The target is a thiol:disulfide interchange protein from Flavobacteriales.

Target sequence: MKKLILGVALCVATMGFSQKTMPSMKLKSLQGKTFSLTDGFNEKDRFYIFSFWATWCVPCIEELESFNELKEDWASKLNYQIVPVSIDDSRGARRIKPLVNGKGWEYDPILLDSNQALKRKLGIANPPYLVIVKNGEVIKTLSGMEPGGAERLLQELSEMK

Starting binder sequence: MEEIFEKLLEKFKELLKEFGDDIYAFNLLLNSVYDEFEERGLDKEEDYQKLFKLMEKFYSLLRKDPPKNIFKYIKEFLEEVLPILEN

This is the structural model for those sequences.
């Protein structure tokens, strides 16, 4: 009897996020504008942190609050922008403005992925999820963060230059 | 009254069975709680703020001291939601 332990060694790597660039899609923002995911976020040497979230996702809200609390300290240390992307459906999207107002968030734009087409295109299963883009390239993805993780991410990015 | 409580509790059971994670099932249940608010016309900023505070309170407790009996915990959450829904 042959022992063929075929290492099922991990076609799992092929199930990970493999997108090298943001898709050529347009999304509307909460603020009423339409943004190209490529042309709207292409300032040279600026880190764009796309934060996938929803109003029902308490850990997502905590993550965005952490980034909000860090913005004053980090504005001079890193050239970056947090771009929240809501996966709330069209009905749930009406909850976004009350939440943003109550938190005092000034994120602009907040993009709406109401049909979840972007989420699916990127293979994102569950929020929270971060996609970090620089110079048109996806350089890092994260599926959730431990407490203090937002500042650790900004520190890591600042060291990349 | 009790009909809504049982509806939401059964929804949580379905979510927990489907996803197998207490915290994730609780987060997904919040969609159903939002739906109940909105069906009753509780869709103004102050109505949502009441719900947001409950969501944060119970999520914080769940994260800090995960209960052995998640259903007792969810029942306590729903018992705080119901008076808001009834007003």
């Amino acid at each position: 009897m042959k022992k063929l332990i075929l290492g099922v060694a991990l076609c799992v790597a092929t199930m990970g996020f493999s997108q090298k660039t943001m898709p050529s899609m347009k999304l509307k923002s909460l603020q009423g504008k339409t943004f190209s995911l490529t042309d709207g976020f292409n300032e040279k040497d600026r880190f764009y942190i796309f934060s996938f979230w929803a109003t029902w996702c308490v850990p997502c809200i905590e993550e965005l609050e952490s980034f909000n609390e860090l913005k004053e300290d980090w504005a001079s240390k890193l050239n970056y922008q947090i771009v929240p992307v809501s996966i709330d459906d069209s009905r749930g999207a009406r909850r976004i403005k009350p939440l943003v107002n109550g938190k005092g968030w000034e994120y602009d734009p907040i993009l709406l992925d109401s049909n979840q087409a972007l989420k699916r295109k990127l293979g994102i299963a569950n929020p929270p999820y971060l996609v970090i883009v620089k110079n048109g390239e996806v350089i890092k993805t994260l599926s959730g963060m431990e407490p203090g993780g937002a500042e650790r991410l900004l520190q890591e990015l600042s060291e990349m230059k | 009254m009790e009909e809504i409580f049982e509806k939401l509790l059964e929804k949580f059971k379905e979510l927990l069975k489907e996803f197998g994670d207490d915290i994730y099932a609780f987060n997904l249940l919040l969609n159903s709680v939002y739906d109940e608010f909105e069906e009753r016309g509780l869709d103004k900023e102050e109505d949502y703020q009441k719900l947001f505070k409950l969501m944060e309170k119970f999520y914080s407790l769940l994260r800090k001291d995960p209960p052995k009996n998640i259903f007792k915990y969810i029942k306590e959450f729903l018992e705080e939601v119901l008076p808001i829904l009834e007003n």

All structures and binding changes described here come from computational prediction, and none has been measured.

## Round 1: E39D

For E39D, predicted binding to the target is higher. Glu39, on the binder's second helix, has no lasting contact with the target, whereas the shorter Asp39 forms a salt bridge with the target's Arg91. The binder's Asp35 also gains packing and a backbone hydrogen bond with that arginine. The shorter side chain probably holds its negative charge where Arg91 can use it. This design becomes the running best.

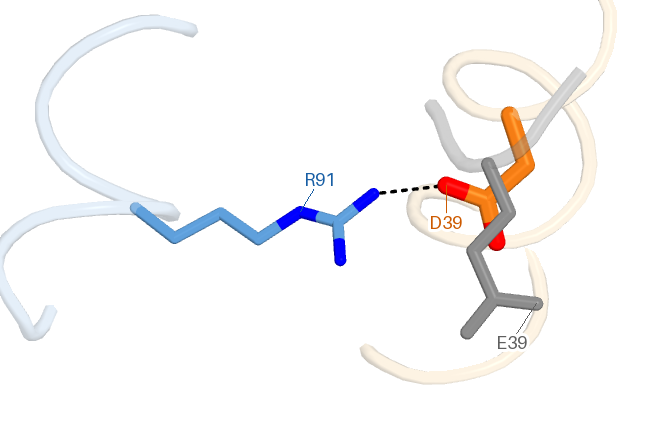
E39D beside the target's Arg91, with the old side chain in gray, the new one in orange and the target in blue. Throughout, dashed lines are the polar contacts of just the one model drawn; the text counts only contacts that most of the models share.

## Round 2: Y24H and E38W

The predicted effect of Y24H with E38W on affinity is detrimental. Both lie on the second helix. Tyr24 packs against the target's Trp56 and Asn126 and hydrogen-bonds to the latter, while His24 keeps only the Asn126 packing. Glu38 forms salt bridges with the target's Arg91 and Arg95, which Trp38 exchanges for packing against Arg91 and Arg94. The binder's Asp35 also loses its bridge to Arg95. Either change could be responsible, and neither is kept.

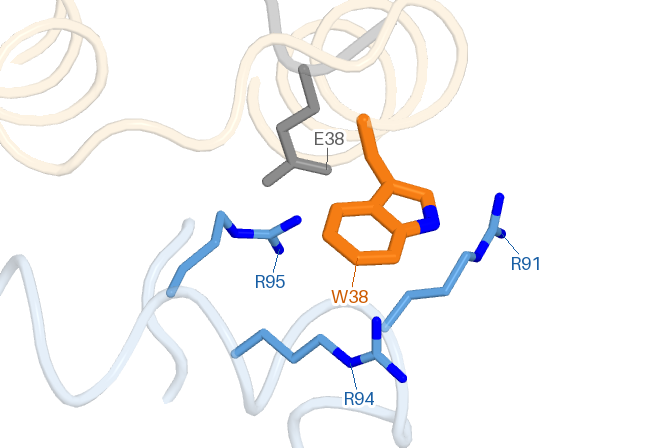
E38W with the target's Arg91, Arg94 and Arg95.

## Round 3: Y34F

It would seem that Y34F leaves predicted affinity about where it was. Tyr34, on the second helix, hydrogen-bonds to the backbone of the target's Thr55 and packs against Thr55, Trp56 and Arg95. Phe34 lacks the hydroxyl and retains only the Arg95 contact. The hydroxyl appears dispensable, perhaps because its bond merely replaces one to water. The running best keeps Tyr34.

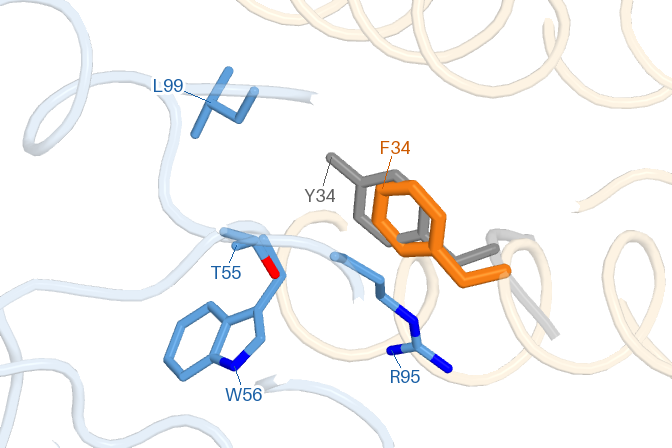
Y34F among the target's Thr55, Trp56, Arg95 and Leu99.

## Round 4: E38D

For E38D, modelled binding is lower. Where Glu38 bridges the target's Arg91 and Arg95, Asp38 reaches only Arg95. The binder's Asp35 loses its own bridge to Arg95, and its Tyr24 and Asn27 stop packing against the target's Trp56. A carboxylate drawn closer to the helix may disturb the neighbouring pairings. The change is dropped.

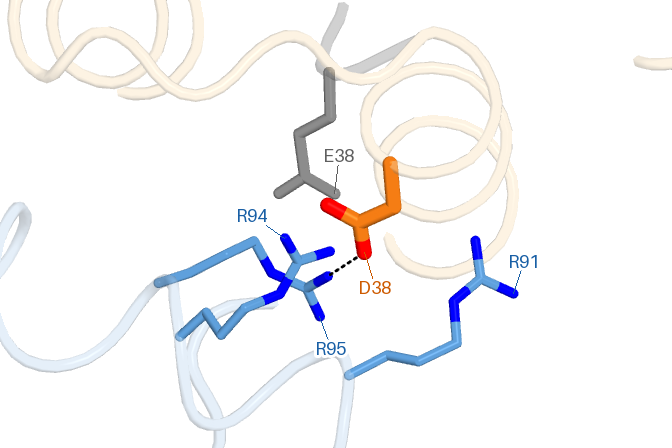
E38D with the target's Arg91, Arg94 and Arg95.

## Round 5: E38S and R63K

The expected effect of E38S with R63K is to weaken binding. Ser38 replaces the glutamate's salt bridges with a hydrogen bond to the target's Arg94. On the binder's third helix, Arg63 pairs with the target's Glu62, but Lys63 finds no stable partner despite having the same charge. Some packing against the target's Thr55 and Trp56 goes too. The cost cannot be divided between the changes, and the running best stands.

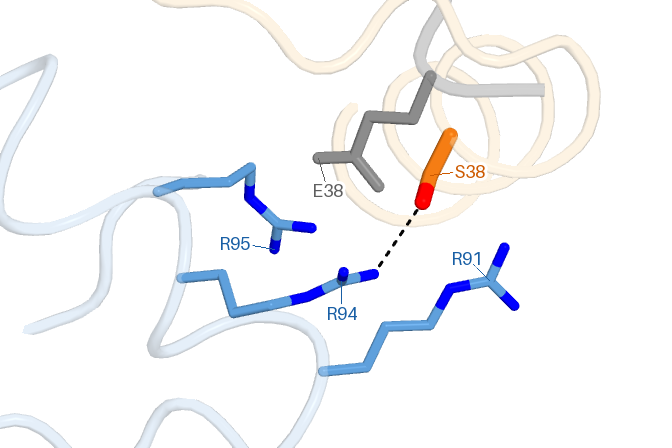
E38S with the target's Arg91, Arg94 and Arg95.

## Round 6: F52L

F52L appears to leave computed affinity roughly unchanged. Phe52, on the third helix, packs against the target's Leu99, and Leu52 touches both Leu99 and Ile61. This hydrophobic patch seems to accept an aliphatic side chain as readily as a ring. With no clear gain, Phe52 stays.

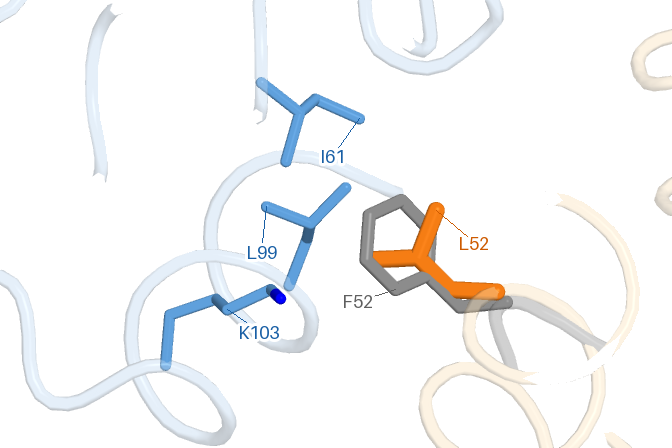
F52L near the target's Ile61, Leu99 and Lys103.

## Round 7: E38A

For E38A, predicted binding holds steady. Ala38 gives up the salt bridges to the target's Arg91 and Arg95 and only grazes Arg91. Those bridges are therefore probably not essential while the binder's Asp35 and Asp39 still engage the arginines. Unlike the aspartate of round 4, alanine costs no contacts elsewhere, which may explain why it is tolerated. The running best retains Glu38.

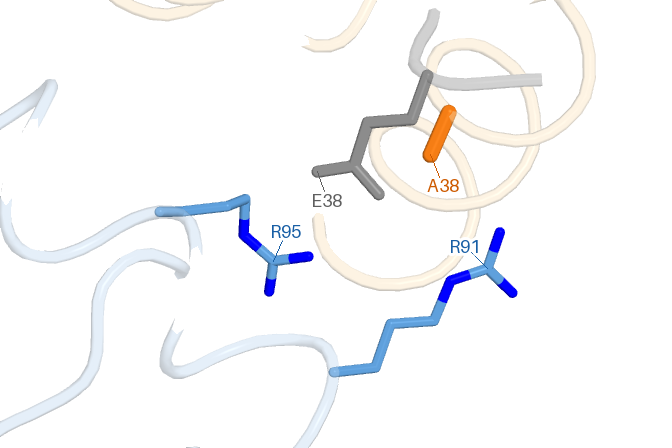
E38A with the target's Arg91 and Arg95.

## Round 8: D35L

The modelled effect of D35L on affinity is beneficial. Asp35, on the second helix, has salt bridges to the target's Arg91 and Arg95, along with packing and a backbone hydrogen bond to Arg91. Leu35 keeps only the packing, and the binder's Leu30 loses touch with the target's Trp56. The contacts do not explain the gain, though leucine favors helices and its substitution may ease crowding among the acidic side chains. Leu35 joins the running best.

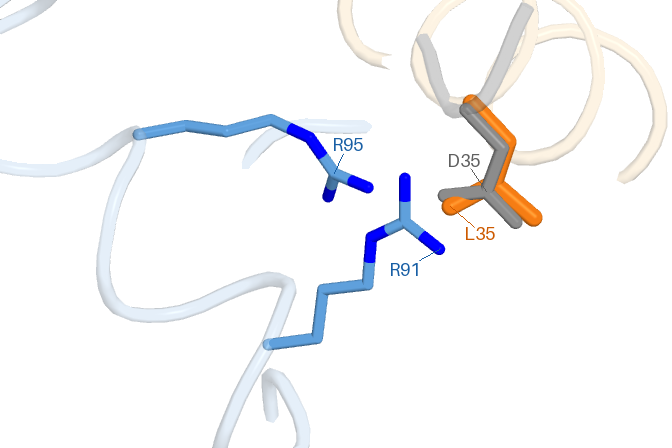
D35L with the target's Arg91 and Arg95.

## Round 9: I23L, Y34F, K44S and Q49N

Together, I23L, Y34F, K44S and Q49N would seem to leave predicted affinity higher. Position 23 on the second helix and position 44 in the following loop make no lasting target contact before or after. Phe34 loses the tyrosine's contacts with the target's Thr55 but packs against Trp56 and Arg95, while the binder's Phe52 now reaches Thr55. On the third helix, Gln49 brushes the target's Gly102, and Asn49 brushes Pro98 as well. Y34F alone was neutral in an earlier background, and no single change can take the credit. All are carried forward.

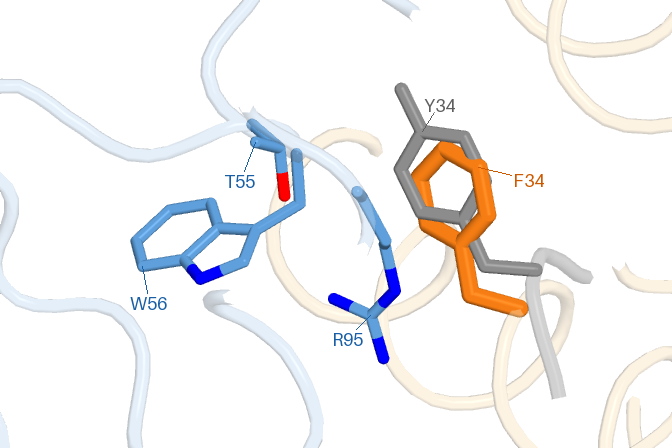
Y34F with the target's Thr55, Trp56 and Arg95.

## Round 10: L30P

For L30P, computed binding is lower. Leu30 lightly touches the target's Trp56 and Val58, and Pro30 has no stable contact. So small a loss suggests another cause: proline cannot donate a backbone hydrogen bond and may strain the second helix, which carries much of the interface. Leu30 is retained.

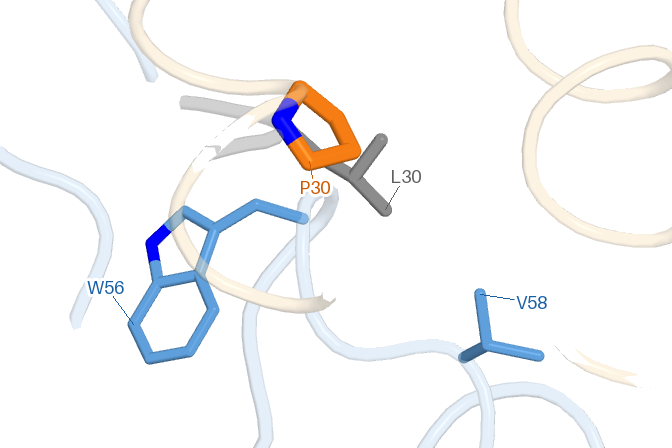
L30P near the target's Trp56 and Val58.

## Round 11: N31S and E38A

The predicted effect of N31S with E38A is strongly detrimental. Asn31, on the second helix, packs against the target's Trp56 and hydrogen-bonds to Arg95, while Ser31 keeps only the packing. Ala38 again forfeits the glutamate's salt bridges. The binder shifts on the target, and its Asn27 loses a hydrogen bond to the backbone of the target's Val58.

The neutral result in round 7 casts suspicion on N31S, but Asp35 was present then. With leucine there, this pair removes the remaining polar links to the target's Arg95, so the combination may be what matters. Neither change is kept.

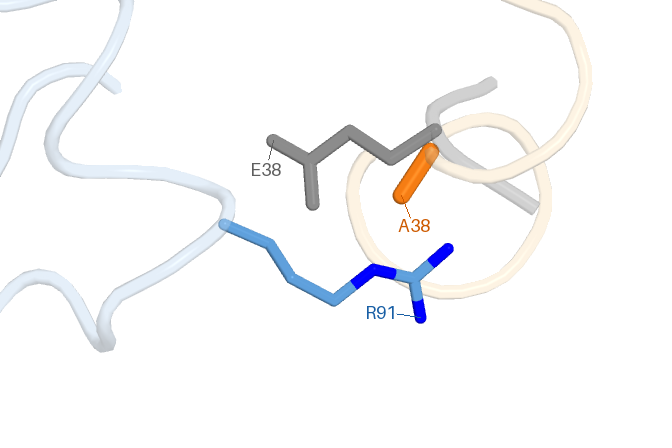
E38A with the target's Arg91, the old binder superimposed on the new pose.

## Round 12: L35D and R40Y

It would seem that L35D with R40Y raises modelled affinity. Leu35 only packs against the target's Arg91, and the returning Asp35 adds back the salt bridges to Arg91 and Arg95 and the backbone hydrogen bond. Position 40, on the same helix, has no lasting target contact as arginine or tyrosine. The binder's Glu45 gains a hydrogen bond to the target's Asn101.

Since the opposite swap at position 35 helped in round 8, the gain may reflect the altered background or Tyr40, which removes a positive charge near the binder's acidic patch. Both changes enter the running best.

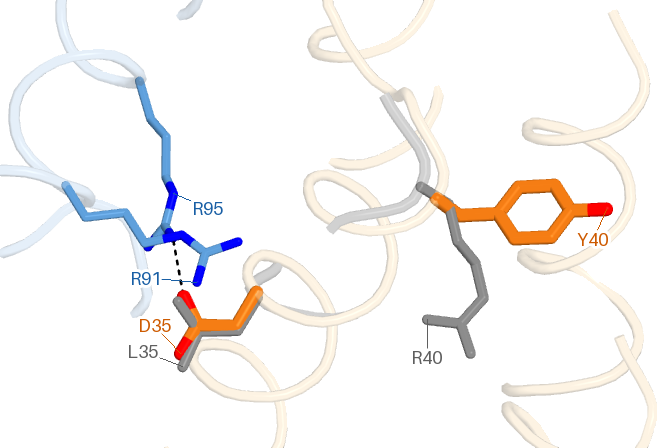
L35D and R40Y with the target's Arg91 and Arg95.

## Round 13: E38D and E45D

For E38D with E45D, expected binding is lower. Asp38 keeps the bridge to the target's Arg95 but merely packs against Arg91, and it lies close to the like charge of the target's Asp89. On the third helix, Glu45 contacts the target's Pro98 and Asn101, whereas the shorter Asp45 reaches only Pro98. The result agrees with round 4, although E45D may add to the loss. The running best is unchanged.

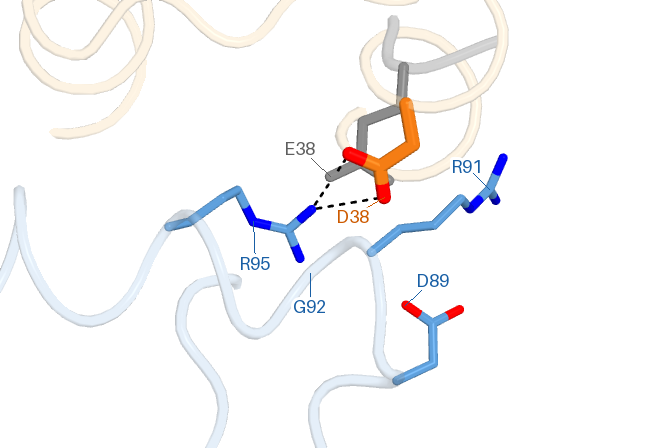
E38D with the target's Asp89, Arg91, Gly92 and Arg95, the old binder superimposed on the new pose.

## Round 14: Y48R

The computed effect of Y48R on affinity is severely detrimental. Tyr48, on the third helix, packs against the target's Arg95 and Pro98, and Arg48 scarcely meets either. The binder's Glu45 also loses hold of the target's Asn101. An aromatic ring offers a broad face to proline and arginine, while the flexible replacement brings positive charge to an already positive surface. Both effects probably contribute, and Tyr48 stays.

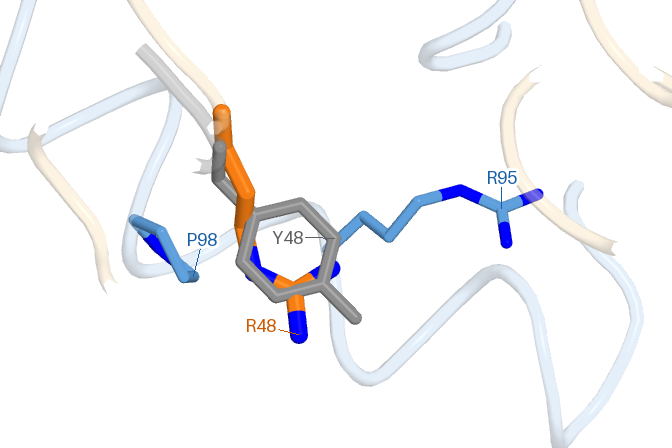
Y48R with the target's Arg95 and Pro98.

## Round 15: L30M, D35Q, E38K and E45Q

L30M, D35Q, E38K and E45Q together appear to leave predicted affinity lower. Met30 packs against the target's Trp56 as leucine does. Gln35 loses all the aspartate's contacts with the target's Arg91 and Arg95, and Lys38 trades its arginine bridges for one to Asp89, while packing against Arg91. Gln45 keeps the target's Pro98 but not Asn101, and the binder shifts position. Stripping negative charge from a face opposite arginines is a plausible cause, though no change is isolated. The set is discarded.

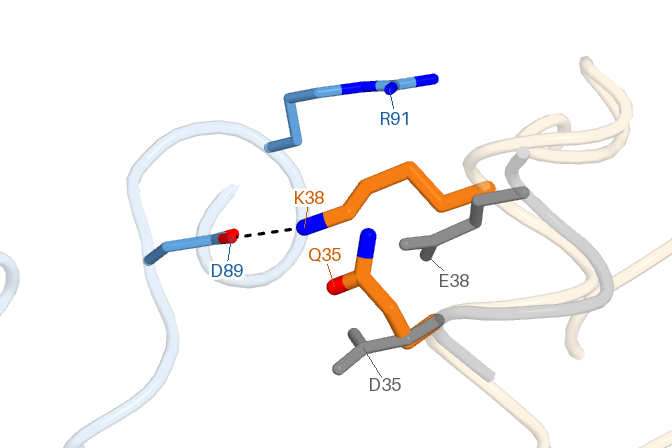
E38K and D35Q with the target's Asp89 and Arg91, the old binder superimposed on the new pose.

## Round 16: E38V and D39E

For E38V with D39E, predicted binding is much lower. Val38 has no stable target contact, and Glu39 only skims the target's Arg91, undoing the bridge from round 1. The binder's Asp35 also loses its bridge to Arg95 and its packing and backbone bond with Arg91. A new bridge from the binder's Asp43 to the target's Arg94 does not compensate. The acidic patch seems to be weakened as a whole, and neither change is kept.

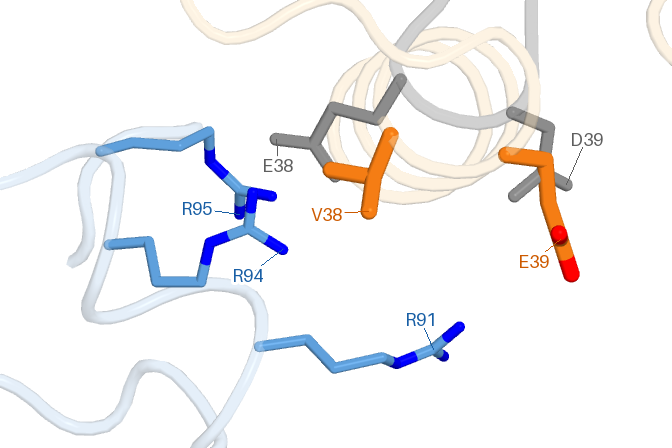
E38V and D39E with the target's Arg91, Arg94 and Arg95.

## The resulting design

The best design overall comes from round 12 and carries I23L, Y34F, E39D, R40Y, K44S and Q49N, with Asp35 restored. It is predicted to bind far better than the starting design, with a confidently modelled interface.

Final binder sequence: MEEIFEKLLEKFKELLKEFGDDLYAFNLLLNSVFDEFEDYGLDSEEDYNKLFKLMEKFYSLLRKDPPKNIFKYIKEFLEEVLPILEN

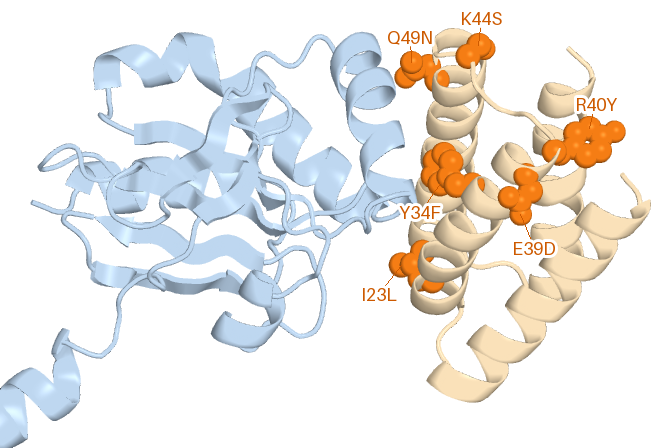
The final complex, with the target in pale blue, the binder in pale orange and side chains that differ from the start as orange spheres.

## What the target asks of a binder

The predictions favor an acidic patch on the binder's second helix, facing the target's Arg91 and Arg95. Aspartate does better than glutamate at position 39. Glutamate suits position 38, where alanine can be tolerated but aspartate is unfavorable. Position 35 works with aspartate or leucine, depending on context. The binder's Asn31 adds a hydrogen bond to Arg95 that appears worth preserving.

The predictions also favor nonpolar packing, most clearly the binder's Tyr48 against the target's Arg95 and Pro98. Position 34 accepts tyrosine or phenylalanine, position 52 accepts phenylalanine or leucine, and the binder's Leu28 and Leu30 cover the target's Trp56. Around these, the binder's Tyr24, Glu45 and Arg63 pair with the target's Asn126, Asn101 and Glu62, although their individual worth is untested. The changes to avoid, on these predictions, are arginine at position 48, proline at position 30, and combinations that remove several polar links to the target's arginines at once.